Nanobody swaps against Dermacoccus D,D-heptose 1,7-bisphosphate phosphatase

Target sequence: MTVTPTREWLCGLAHEPLPRPTTAGGLDAVLLDRDGTLNILKPGYRTLGDFELLPGAAESVARLNALGVPVVLVTNQRGISTGALTWDALATVHAHLVEQLAAEGAHLDDIRLCPHASGECTCRKPSPGLIDAVVAENGWIGRKRTLFVGDAESDEEAAKAAGVHFLGVASDVGLIDVVDSVLTLWERPRSSTS

Starting nanobody, numbered sequentially along the chain: EVQLLESGGGLVQAGDSLRLSCAASGRSLSNYPMGWFRQAPGKEREFVAAILGYSGNTYYADSVKGRFTISRDNAKNTVYLQMNSLKPEDTAIYYCAAVFILLLPRLKRPGAYDYWGQGTQVTVSS

Modelled complex:
Amino acid sequence: MTVTPTREWLCGLAHEPLPRPTTAGGLDAVLLDRDGTLNILKPGYRTLGDFELLPGAAESVARLNALGVPVVLVTNQRGISTGALTWDALATVHAHLVEQLAAEGAHLDDIRLCPHASGECTCRKPSPGLIDAVVAENGWIGRKRTLFVGDAESDEEAAKAAGVHFLGVASDVGLIDVVDSVLTLWERPRSSTS
Amino acid sequence: EVQLLESGGGLVQAGDSLRLSCAASGRSLSNYPMGWFRQAPGKEREFVAAILGYSGNTYYADSVKGRFTISRDNAKNTVYLQMNSLKPEDTAIYYCAAVFILLLPRLKRPGAYDYWGQGTQVTVSS
Repeated sequence: MTVTPTREWLCGLAHEPLPRPTTAGGLDAVLLDRDGTLNILKPGYRTLGDFELLPGAAESVARLNALGVPVVLVTNQRGISTGALTWDALATVHAHLVEQLAAEGAHLDDIRLCPHASGECTCRKPSPGLIDAVVAENGWIGRKRTLFVGDAESDEEAAKAAGVHFLGVASDVGLIDVVDSVLTLWERPRSSTS
Repeated sequence: EVQLLESGGGLVQAGDSLRLSCAASGRSLSNYPMGWFRQAPGKEREFVAAILGYSGNTYYADSVKGRFTISRDNAKNTVYLQMNSLKPEDTAIYYCAAVFILLLPRLKRPGAYDYWGQGTQVTVSS
């Protein structure tokens, strides 16, 4: 028996509203690439057996969660369209990922993915469609207070096209490379105590 | 095709215990997050308890913590809700739910779950 993906997993999923931060900070949302940002980048497509978090990834997500800003995964998975990756394999990786994060006290607020090959959609990075959907579905999110973290040129191009900020990471280091910088950006616009 | 069937409900007195069962068929749900929700007359469906698929971590609504225990038996493809020290306020239809991926901030939201049972009535008289 295979897992049948729900419509909510596919490109541009319409999900529950993201949690609006209750504290005044410089960021409304943080969007993260998957491969090379949260997990070790390897050739091909990840299945459960070869999916490994980068050192410090879960701890870094937990630090972002502590700010009260939503954290959204944004990933291209063209192997679905080409048939190199099944929906069952991808869903299994993501089910395991969210529970690995939970074991470290971390969570994701949403997952957005594009299953398409190049030229088949408007959501695949470097196109901004996945980022645009997050902002459009959450009217309180300002693009200039949104940050996308990724390891690839397509991530940076998608962020530019969406009008959001970008921080690049080294593929073999990932999110821990920049988490202190994200915290600094969050702190800048206001200080209620200093 | 996943189907969930709750059983074990009934009429009991305050202070009594009941154990609800949620039997799954159609496929193994051994790595699925599962939850219990309840709906009292005139109210919205509310979260009771959840158990994660891989970790087995459990979560409870504040109103049931210390009284209810969620557990699973993967060999029987079944999830349980042990309900102790029942109160009249626990009167409701209890629903079992399942989903393959559960984002933790959504665990208390009925909309996060894809599969639902038809429910079993629990009535607690004072």

All structures and binding changes here were computed, not measured.

1. The first mutant combined Y to P at position 32 in CDR1 with P to E at position 105 in CDR3. Predicted affinity fell sharply, and no reliable binding pose emerged. Binder Y32 had made no steady contact, while P105 had rested against target H107 and D109. A glutamate beside that aspartate may have been repelled, or the new proline may have distorted CDR1.

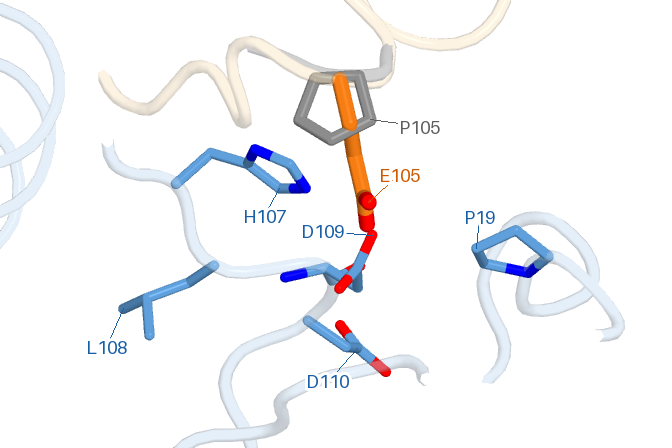
P to E at position 105, overlaid on the earlier pose, with the old side chain gray, the new one orange and target residues including H107 and D109 blue. Only one of the repeated predictions is pictured each time, with dashes for its possible hydrogen bonds; the discussion ignores those that don't recur across predictions.

2. G to H at position 53 in CDR2 lost to the running best in predicted binding. Both residues made a backbone hydrogen bond to target E99, so the contacts did not explain the drop.

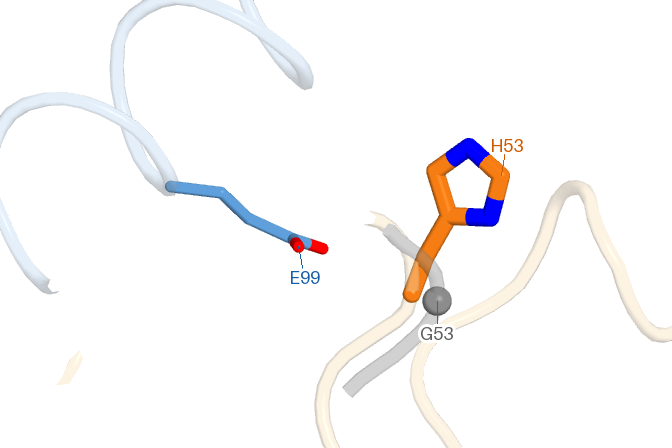
G to H at position 53, with target E99.

3. With L to Y at position 103 in CDR3, modelled binding was far worse. The leucine had packed against target D110 and I111, and the mutant could not be placed with confidence. A rigid ring with a polar tip probably fitted poorly where a smaller aliphatic side chain had sat.

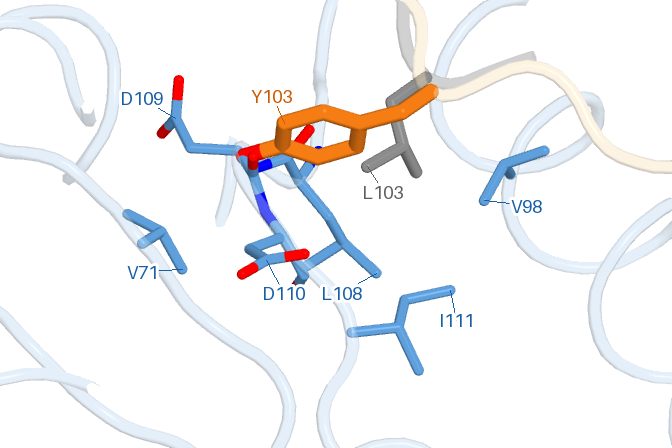
L to Y at position 103, overlaid on the earlier pose near target D110 and I111.

4. After Y to F at position 54 in CDR2 and G to R at position 111 in CDR3, predicted affinity improved, making this the running best. Binder F54 kept the tyrosine's contacts with target A95, H96 and E99 and added target L48, a natural partner for a nonpolar ring. Binder R111 formed a salt bridge with target E16, which the glycine had only grazed. Either swap, or both, could have supplied the gain.

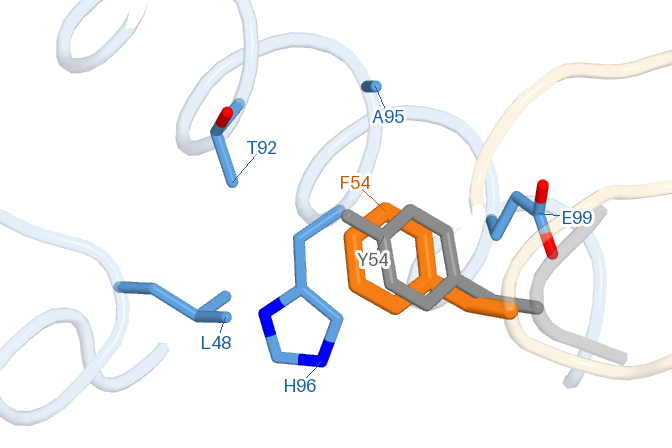
Y to F at position 54, with target L48, A95, H96 and E99.

5. L to F at position 104 plus R to D at position 106, both in CDR3, left the running best with a large predicted advantage. The mutant had no dependable pose. Binder L104 had touched target A102, while R106 had hydrogen bonded to the backbone of target A14 and D109 and paired with D110. Reversing the charge beside those acids was a likely cause, though the phenylalanine was not tested alone.

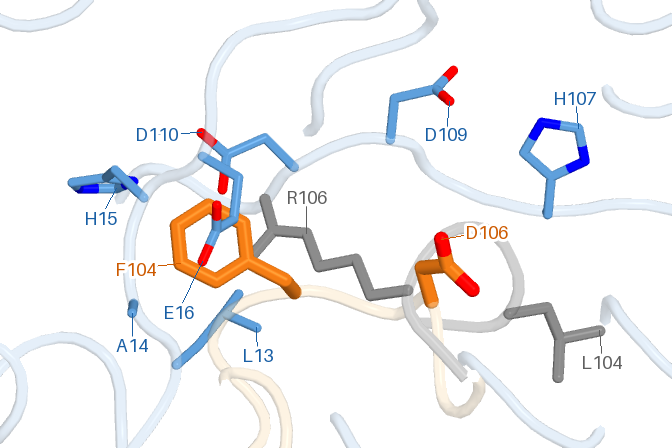
L to F at position 104 and R to D at position 106, overlaid on the earlier pose near target A14, D109 and D110.

6. Under L to I at position 52 and S to W at position 55, both in CDR2, computed binding was much worse, with no convincing complex. Binder L52 had packed against target E99, and S55 had hydrogen bonded to it through both backbone and side chain. Tryptophan removed the serine hydroxyl and may have crowded this cluster.

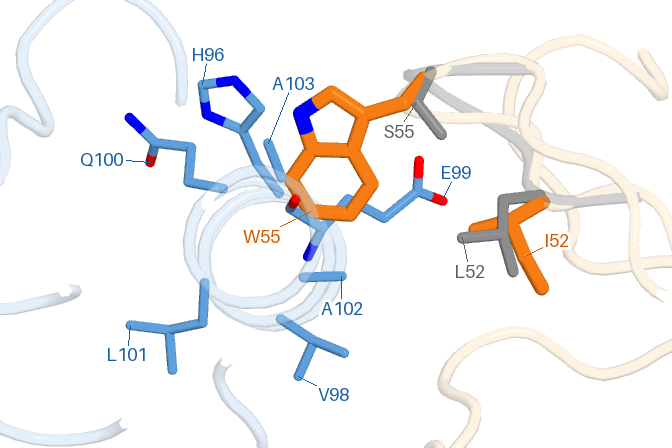
L to I at position 52 and S to W at position 55, overlaid on the earlier pose around target E99.

7. Following G to R at position 53 and L to F at position 103, expected affinity dropped steeply and the pose became uncertain. Binder G53 had bonded to target E99, and L103 had nestled against target L13, D110 and I111. The result echoed the earlier trouble with a ring at 103, but the bulky arginine could also have contributed.

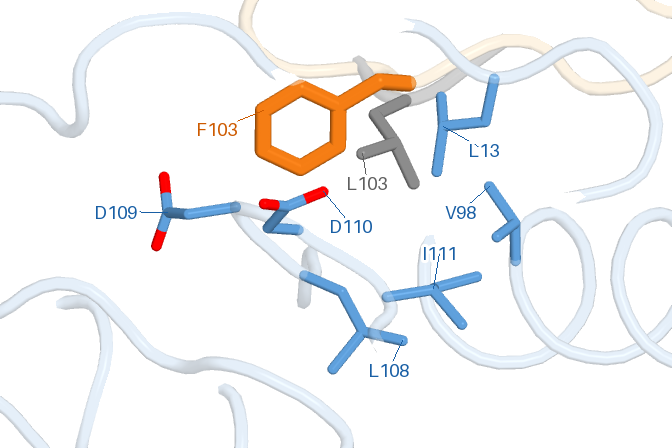
L to F at position 103, overlaid on the earlier pose near target L13, D110 and I111.

8. F to R at position 100 in CDR3 beat the running best in predicted binding and was carried forward. The phenylalanine had lain against target A91 and T92. Arginine kept the T92 packing and added a hydrogen bond to it, while binder D114 gained contact with target R7. A flexible chain ending in hydrogen bond donors seemed to suit this partly polar stretch of helix.

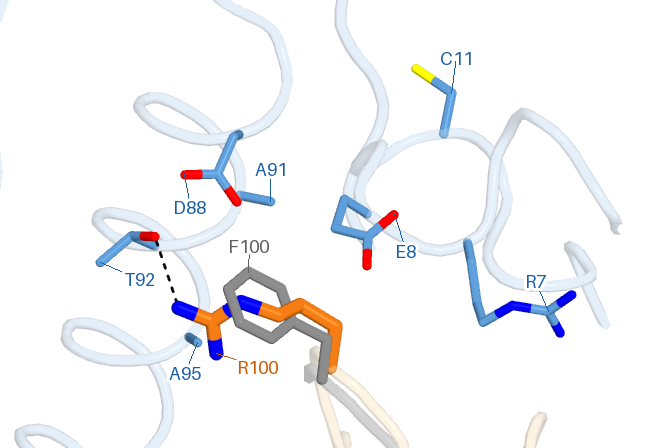
F to R at position 100, with target A91 and T92.

9. With L to E at position 52 and Y to L at position 115 in CDR3, modelled binding was far worse, and no trustworthy pose was found. The first swap put a negative charge where leucine had touched target E99, plausibly causing repulsion. The second removed a tyrosine that had hydrogen bonded to target E8. Their effects could not be separated.

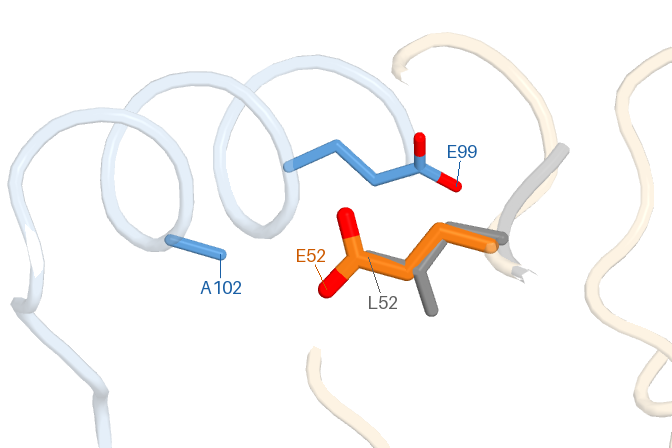
L to E at position 52, overlaid on the earlier pose near target E99 and A102.

10. After L to T at position 52 and R to N at position 106, predicted affinity was greatly reduced, leaving the binding mode unresolved. Threonine offered less nonpolar surface for target E99. Asparagine lacked the reach and charge with which arginine had engaged the target backbone and D110. Both losses may have mattered.

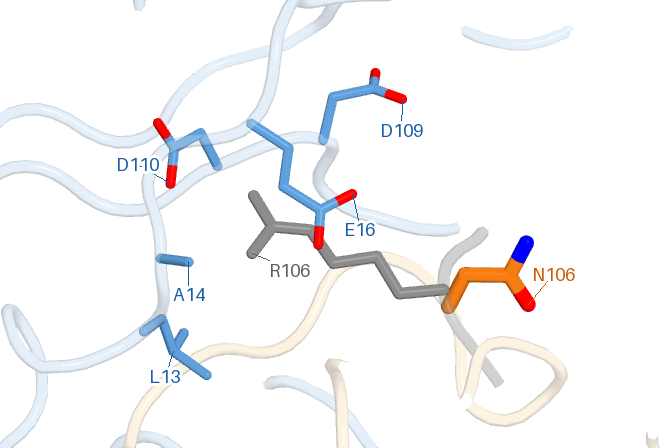
R to N at position 106, overlaid on the earlier pose near target A14, D109 and D110.

11. R to Y at both positions 106 and 109 in CDR3 finished far behind the running best in computed binding. Binder Y106 packed against target E16 and still bonded to the D109 backbone, but lost the A14 bond and D110 salt bridge. Binder Y109 merely brushed target E16, formerly a salt bridge partner, and binder D114 lost its packing against target R7. Neutral rings apparently could not replace the two charges on this acidic patch.

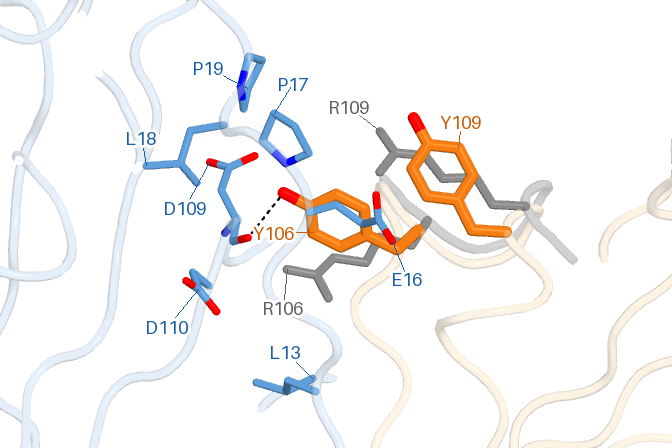
R to Y at positions 106 and 109, with target E16, D109 and D110.

12. Under D to E at position 114 and Y to W at position 115, at the end of CDR3, predicted binding was better, and both swaps joined the running best. Binder E114 only skimmed target R7 and G12, where aspartate had packed against R7. Binder W115 lost the tyrosine's bond to target E8, and R100 stopped packing against target T92. These thinner contacts did not account for the gain.

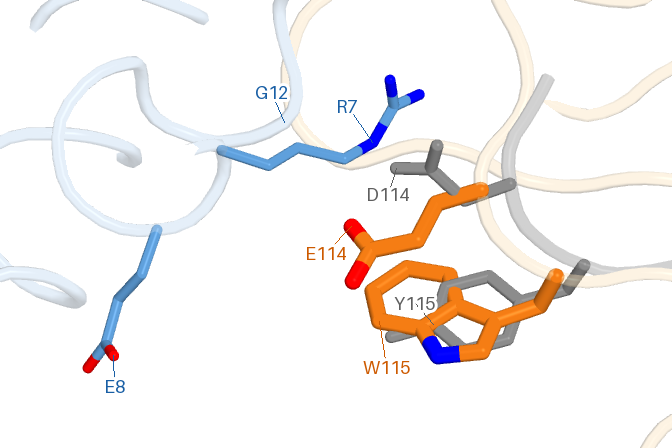
D to E at position 114 and Y to W at position 115, with target R7, E8 and G12.

13. Following L to K at position 52 and R to Y at position 106, expected affinity fell heavily, without a credible pose. Lysine might in principle have paired with target E99, the leucine's packing partner. Any such benefit failed to rescue a mutant that also gave up the arginine bridging to target D110.

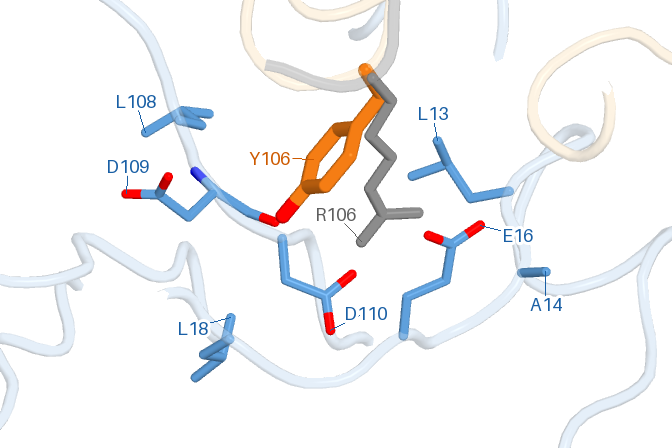
R to Y at position 106, overlaid on the earlier pose near target A14, D109 and D110.

14. G to P at position 53 with I to V at position 101 in CDR3 roughly tied the running best in predicted binding and was not kept. Proline, which has no backbone NH, traded the hydrogen bond to target E99 for packing. The shorter valine held target A91 and H94 but lost C11, L13 and A95, while binder L104 shifted from target A102 to V98. The new packing may have offset the losses.

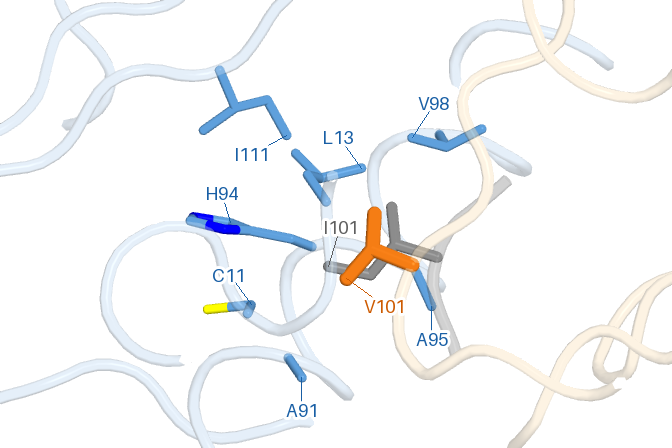
I to V at position 101, with target C11, L13, A91, H94 and A95.

15. With R to Y at position 100, modelled binding was much worse. Tyrosine still touched target A91, reached P5 and hydrogen bonded to D88 instead of T92, while binder I101 lost target L13. Alongside the earlier phenylalanine, this suggested that the site preferred a flexible, positive side chain to a ring, even one able to hydrogen bond.

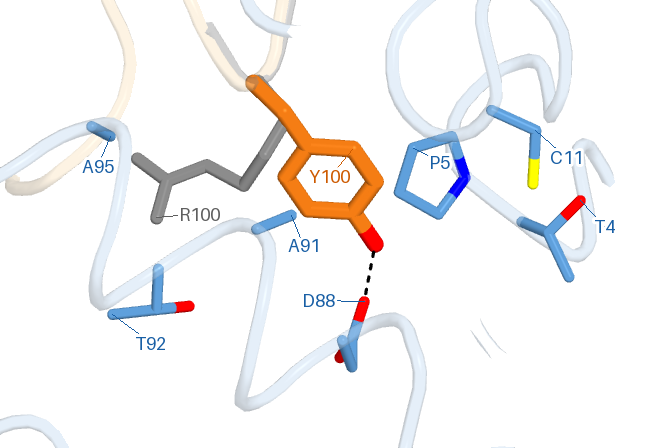
R to Y at position 100, with target P5, D88, A91 and T92.

16. After L to I at position 52 alone, predicted affinity was reduced. Isoleucine still packed against target E99, and packing was even added between binder L103 and target L108 and D109, and between binder R111 and target E16. The contacts left the loss unexplained, though branching nearer the backbone may have strained CDR2.

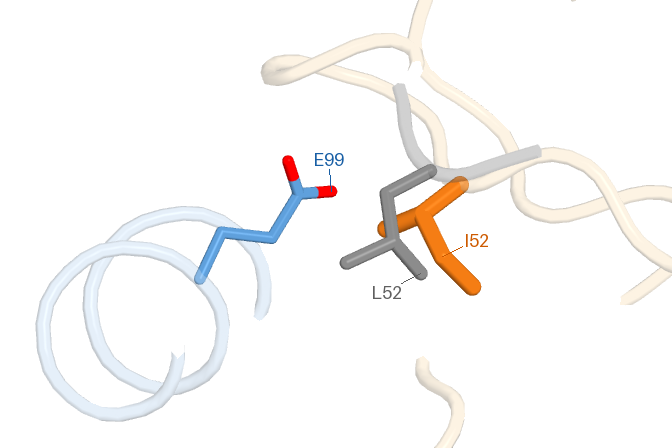
L to I at position 52, with target E99.

17. L to H at position 103 gave the predicted advantage to the running best. Histidine kept target L13 and bonded to the L108 backbone, but lost the packing against D110 and I111. Binder R106 lost its salt bridge, S55 lost its side-chain bond to target E99, and I101 exchanged target A91 for V98. A polar ring here seemed to unsettle the wider interface.

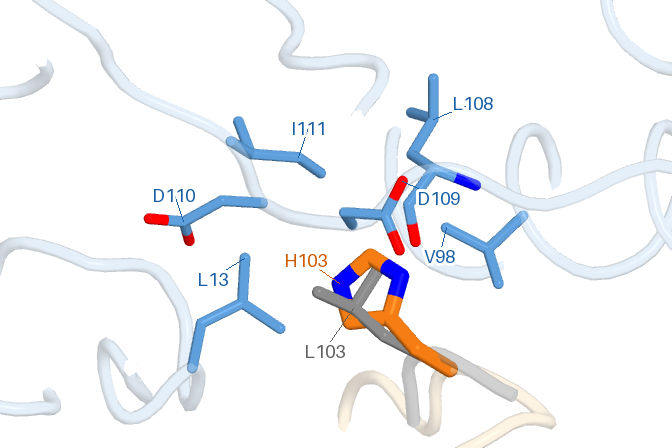
L to H at position 103, with target L13, L108, D110 and I111.

The best design overall was mutant 12, predicted to bind far better than the start and with a confidently modelled interface. It carried Y to F at position 54, F to R at 100, G to R at 111, D to E at 114 and Y to W at 115.

Final sequence: EVQLLESGGGLVQAGDSLRLSCAASGRSLSNYPMGWFRQAPGKEREFVAAILGFSGNTYYADSVKGRFTISRDNAKNTVYLQMNSLKPEDTAIYYCAAVRILLLPRLKRPRAYEWWGQGTQVTVSS

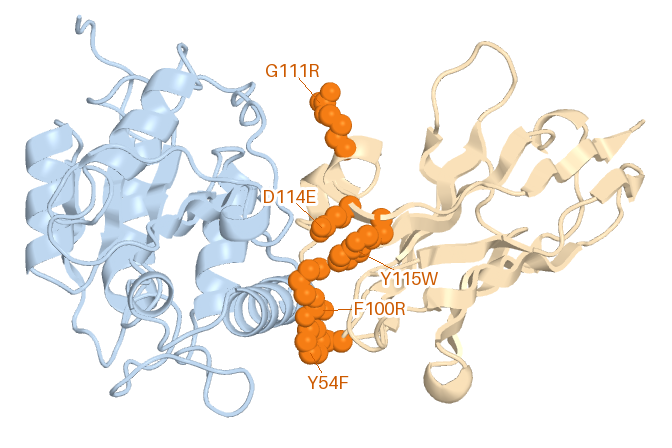
The final complex, with the target pale blue, the binder pale orange and side chains changed from the start as orange spheres.

The predictions favored a CDR2 gathered around target E99, with leucine at binder position 52 and hydrogen bonds from G53, F54 and S55. In CDR3, they favored arginine at 100 beside target T92, aliphatic side chains at 101 and 103, and arginines at 106, 109 and 111 facing target D110 and E16. Binder F54 and R111 were supported only as a pair, as were E114 and W115, and P53 with V101 was tolerated.

On the binder, the predictions argued against rings at 100 and 103, histidine at 53 and even isoleucine at 52. Every mutant that replaced R106 or put an acid at 52 or 105 was also predicted to bind far worse, although each carried a second swap.